Q: What surface of the target does this antibody Fv cover?

A: A patch of helices and adjoining loops, rich in charged side chains, on an XRE-family helix-turn-helix transcriptional regulator from Nitrobacteraceae. All structures and binding effects here are computed, with none tested by experiment.

Q: Here is the target: MAKEPRNSPRSVLARNVRRLRLERGYSQEELAAEAKTRQALVSKVEVSDANPTLDSLARLARALGVDLAELFDASRK

And the starting antibody: VH: EVQLVESGGGLVQPGGSLRLSCAASGFTISSYIMHWVRQAPGKGLEWVASIKPSNGATYYADSVKGRFTISADTSKNTAYLQMNSLRAEDTAVYYCARNLSFRYRAFAYWGQGTLVTVSS VL: DIQMTQSPSSLSASVGDRVTITCRASQSVYNLLAWYQQKPGKAPKLLIYSADELESGVPSRFSGSRSGTDFTLTISSLQPEDFATYYCQQGSGLLWTFGQGTKVEIK

How are residues labelled?

A: H: and L: mark the heavy and light chains, each numbered sequentially. Target residues have no prefix.

Q: H:Arg103 in CDR-H3 lies against Glu34, Ala63 and the like-charged Arg62, and its backbone hydrogen-bonds to Tyr26. What verdict would you give H:Arg103Asp?

A: Strongly unfavourable; predicted binding falls sharply, and no reliable pose emerges. An acid might seem to suit Arg62, but repulsion from Glu34 may matter more.

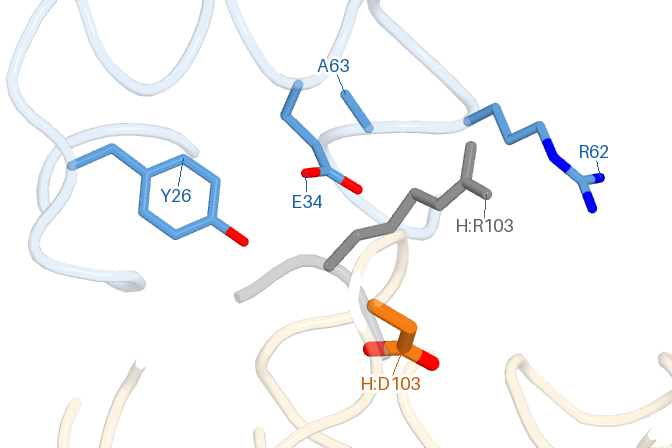
H:Arg103Asp, with the old side chain in gray, the new in orange, and target residues Tyr26, Glu34, Arg62 and Ala63 in blue. In every panel, a dashed line is a polar contact in that particular model; the description keeps to bonds found in a majority of the models.

Q: L:Tyr30 in CDR-L1 hydrogen-bonds to Arg19 and rests on Leu20, Val66 and Glu70. Tighter or looser after L:Tyr30Trp?

A: Much looser, by prediction, with no dependable placement. The larger ring probably fits poorly, and it lacks tyrosine's hydroxyl.

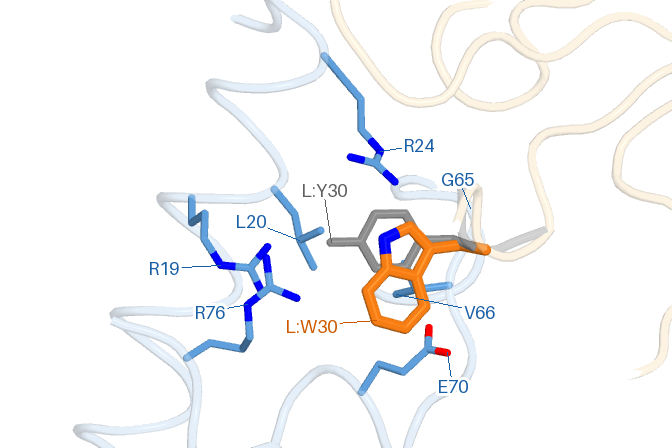
L:Tyr30Trp beside Arg19, Leu20, Val66 and Glu70.

Q: Back at the arginine by Glu34 and Arg62, how does H:Arg103Asn stack up against the current lead, still the starting design?

A: Roughly level in predicted binding. Asparagine only grazes Glu34, while L:Glu53 gains a salt bridge to Arg62 and L:Leu94 leaves Arg24. The arginine's contacts appear dispensable.

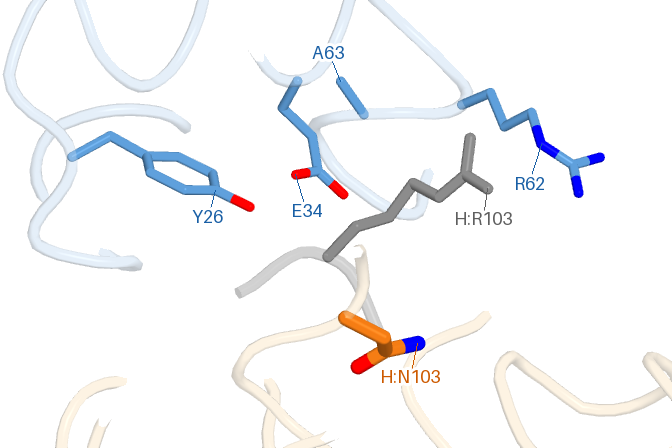
H:Arg103Asn with Tyr26, Glu34, Arg62 and Ala63.

Q: And your verdict on H:Arg103Glu, among those same neighbours?

A: Unfavourable; expected binding drops steeply and the pose is uncertain. Since a neutral amide is tolerated and both acids fare badly, negative charge is the likely problem.

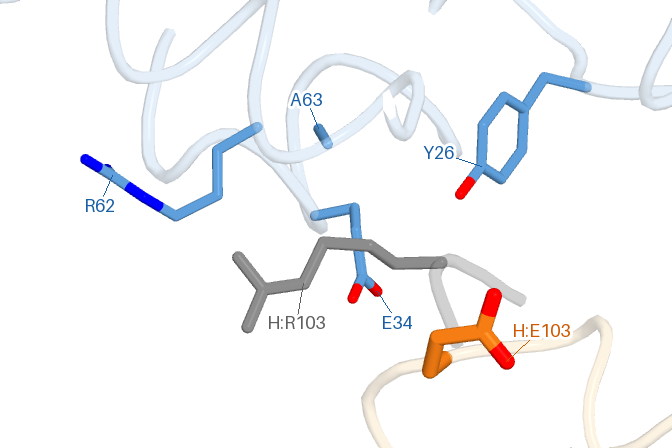
H:Arg103Glu laid onto the earlier design's pose, near Tyr26, Glu34, Arg62 and Ala63.

Q: L:Asn31 in CDR-L1 hydrogen-bonds to Asp67 and, backbone to backbone, to Gly65. Tighter or looser after L:Asn31Asp?

A: Looser in the model, which finds no convincing pose. Aspartate replaces a hydrogen-bond donor with a charge that presumably repels Asp67.

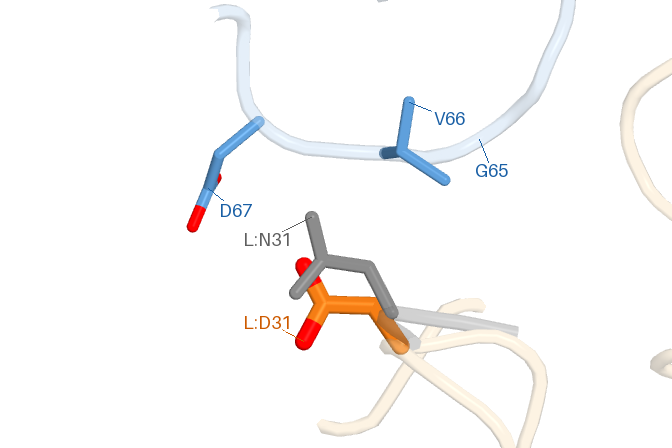
L:Asn31Asp beside Gly65, Val66 and Asp67.

Q: H:Phe102 in CDR-H3 leans on Tyr26 and Glu30. How does the H:Phe102Leu design compare with the current lead?

A: Computed binding is about level. Leucine gives up that packing but makes a backbone hydrogen bond to Tyr26, suggesting the ring is not essential.

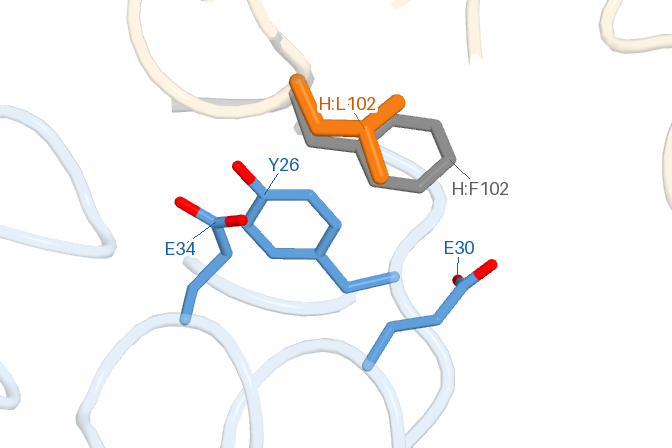
H:Phe102Leu with Tyr26, Glu30 and Glu34.

Q: H:Asn99, also in CDR-H3, has no consistent target contact. What is the verdict on H:Asn99Asp?

A: Neutral; predicted binding is flat, and aspartate makes no lasting contact either. Elsewhere, H:Arg103 hydrogen-bonds to the Glu34 backbone, and L:Tyr30 and L:Leu32 replace L:Leu94 against Arg24, with no evident net benefit.

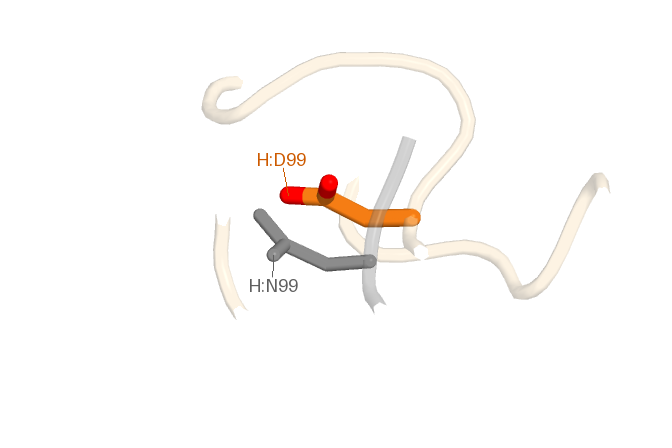
H:Asn99Asp, with no target residue close enough to draw.

Q: Returning to the asparagine that bonds to Gly65 and Asp67, tighter or looser after L:Asn31Lys?

A: Tighter, as modelled, and this becomes the current lead. Lysine keeps the backbone bond to Gly65, lies along Gly65, Val66 and Asp67, and forms a salt bridge with Asp67. Charge complementarity would explain both this gain and the loss with aspartate.

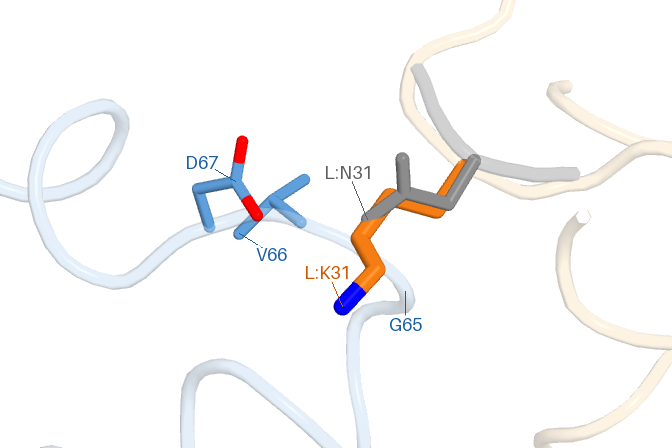
L:Asn31Lys beside Gly65, Val66 and Asp67.

Q: In this lead, H:Phe102 touches Tyr26 and Glu30 and has a backbone hydrogen bond to Tyr26. How does H:Phe102Ile stack up?

A: Roughly level, by prediction. Isoleucine retains those contacts and also reaches Glu34. Several hydrophobic shapes apparently serve equally well.

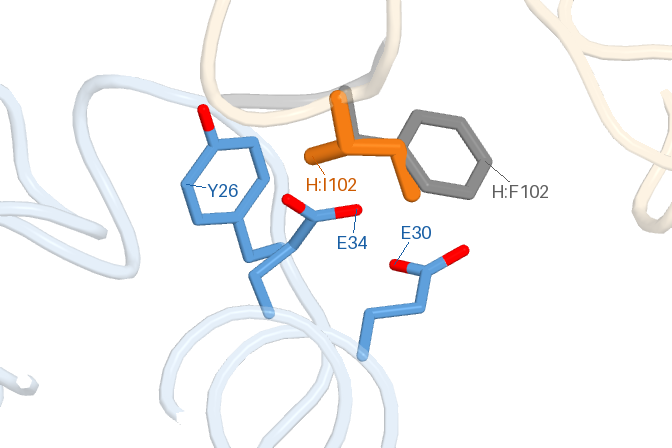
H:Phe102Ile with Tyr26, Glu30 and Glu34.

Q: H:Arg103 now has a salt bridge to Glu34 alongside its original contacts. Your verdict on H:Arg103Lys?

A: Neutral; expected binding holds steady. Lysine keeps the Tyr26 bond, touches Glu34 and Ala63, and hydrogen-bonds to the Glu34 backbone. It loses the salt bridge but also avoids Arg62, changes that may cancel.

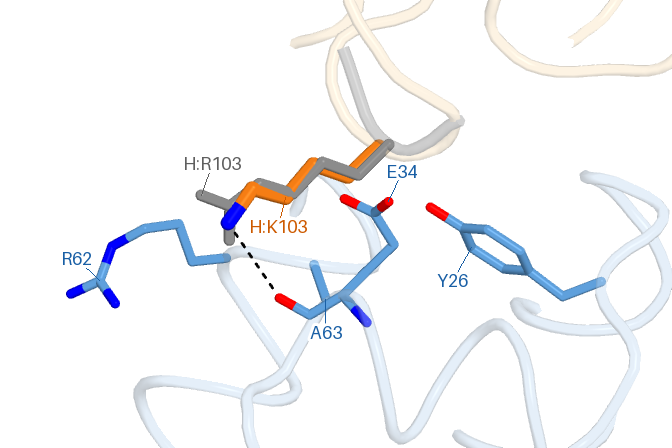
H:Arg103Lys with Tyr26, Glu34, Arg62 and Ala63.

Q: H:Arg105 in CDR-H3 sits against Arg24 and hydrogen-bonds to its backbone. Tighter or looser after H:Arg105Trp?

A: Tighter in the prediction, so it joins L:Asn31Lys in the current lead. Tryptophan settles on Gly65, where the absence of a side chain may leave room for a flat ring. H:Tyr104 now meets Tyr26, L:Leu32 meets Arg24, and framework residue L:Arg66 gains a salt bridge to Glu70. Meanwhile H:Arg103 loses its Tyr26 bond and Ala63 contact, and L:Ser92 its backbone bond to Arg24. The benefit may come from this wider rearrangement as well as the ring.

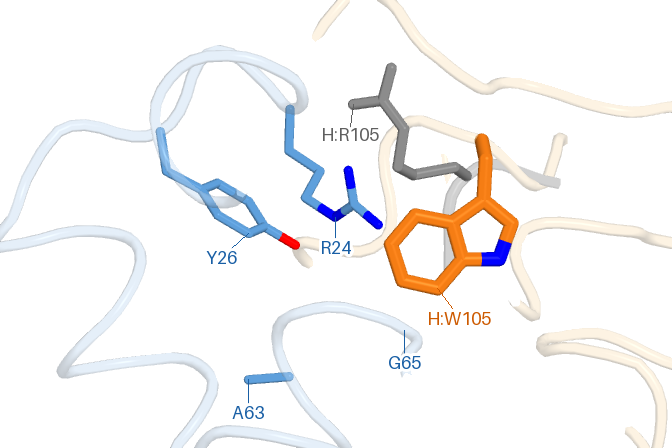
H:Arg105Trp among Arg24, Tyr26, Ala63 and Gly65.

Q: That leaves L:Ser92 in CDR-L3 without a stable target contact. How does L:Ser92Gln compare with the current lead?

A: Ahead of it in computed binding, and the substitution is carried forward. Glutamine hydrogen-bonds to Glu23, probably spanning a gap too wide for serine.

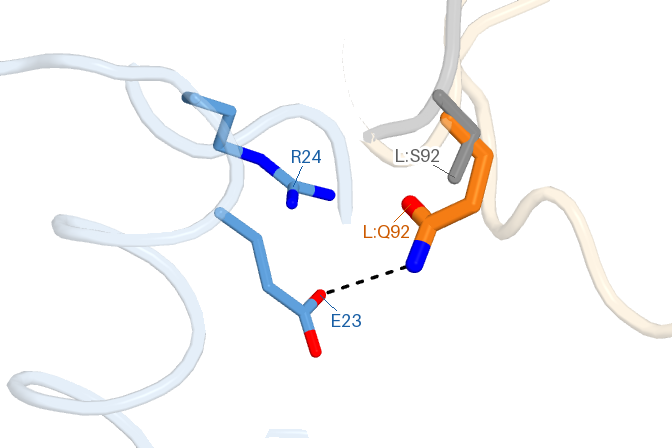
L:Ser92Gln near Glu23 and Arg24.

Q: What verdict would you give L:Gln92Tyr, replacing that new partner of Glu23?

A: Very unfavourable; predicted binding goes far down. Tyrosine still hydrogen-bonds to Glu23 and adds packing against Glu23 and Arg24, but H:Trp105 comes off Gly65. The local contacts don't explain the loss; perhaps the bulky ring shifts how the antibody sits.

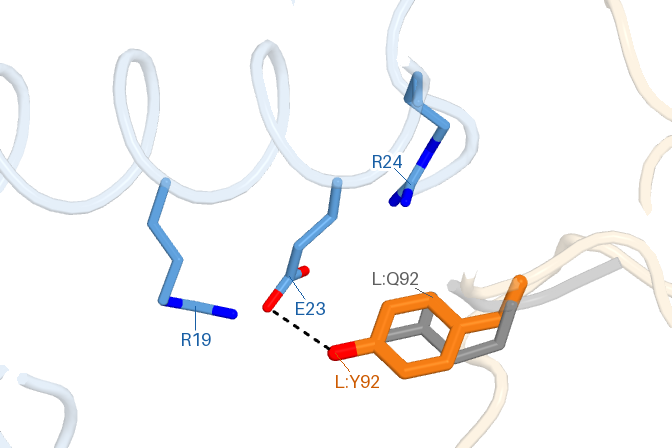
L:Gln92Tyr near Arg19, Glu23 and Arg24.

Q: L:Tyr30 now hydrogen-bonds to both Arg19 and Arg76, still resting on Leu20, Val66 and Glu70. Tighter or looser after L:Tyr30Ile?

A: Far looser in the model, without a trustworthy pose. Together with the tryptophan result, this suggests that hydrophobicity is not enough: the site seems to favour tyrosine's shape and hydroxyl.

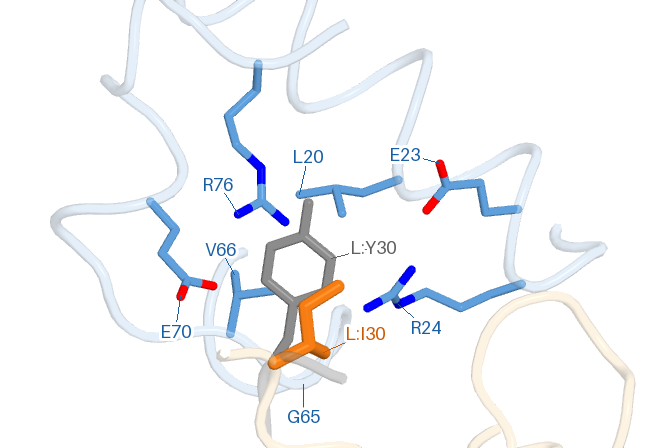
L:Tyr30Ile beside Leu20, Val66, Glu70 and Arg76.

Q: L:Gly93 in CDR-L3 just brushes Glu23. How does L:Gly93Asn stack up?

A: About level in predicted binding, so glycine stays. Asparagine likewise only skims Glu23 and seems to add nothing useful.

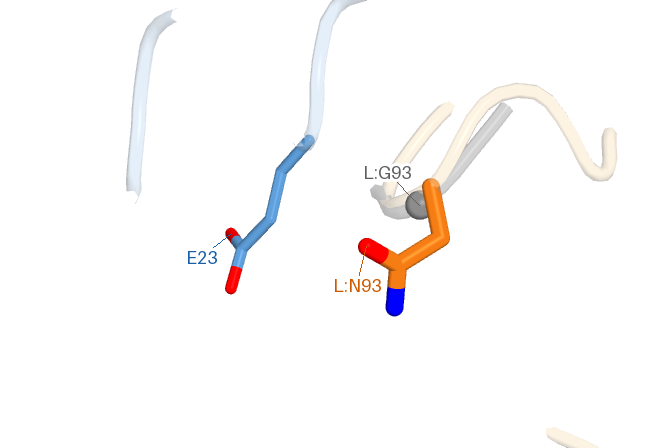
L:Gly93Asn near Glu23.

Q: Which design comes out best overall?

A: The one combining L:Asn31Lys, H:Arg105Trp and L:Ser92Gln. It is predicted to bind far better than the start, though confidence in its modelled interface is moderate.

Its sequence is: VH: EVQLVESGGGLVQPGGSLRLSCAASGFTISSYIMHWVRQAPGKGLEWVASIKPSNGATYYADSVKGRFTISADTSKNTAYLQMNSLRAEDTAVYYCARNLSFRYWAFAYWGQGTLVTVSS VL: DIQMTQSPSSLSASVGDRVTITCRASQSVYKLLAWYQQKPGKAPKLLIYSADELESGVPSRFSGSRSGTDFTLTISSLQPEDFATYYCQQGQGLLWTFGQGTKVEIK

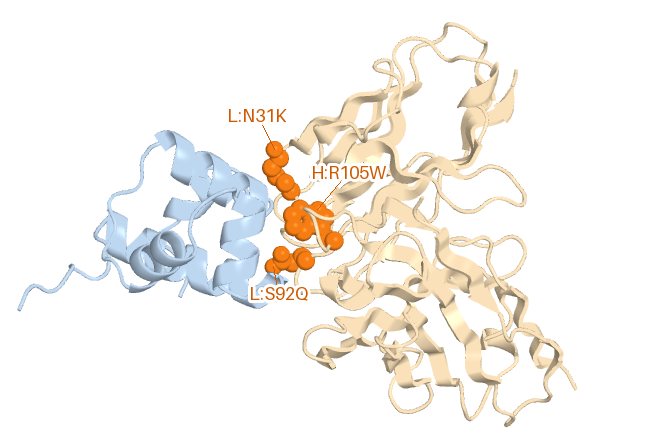
The final complex, with the target pale blue, the antibody pale orange and the substituted side chains as orange spheres.

Q: So what does this target want from a binder?

A: The predictions favour a hold centred on the Gly65 to Asp67 loop and neighbouring helices. That means tyrosine at L:30, packing on Leu20 and Val66 while bonding to Arg19 and Arg76; a long, positive side chain at L:31 for Asp67; and tryptophan at H:105 over Gly65. Glutamine at L:92 supplies a slender hydrogen-bond partner for Glu23. Salt bridges surround these contacts: H:Lys52 with Glu30, L:Glu53 with Arg62, and L:Arg66 with Asp67 and Glu70, though no substitution tests them directly.

H:102 tolerates several hydrophobic residues, and H:103 accepts asparagine or a positive charge. The predictions argue against acids at H:103 or L:31, tyrosine at L:92, and exchanging L:Tyr30 for tryptophan or isoleucine.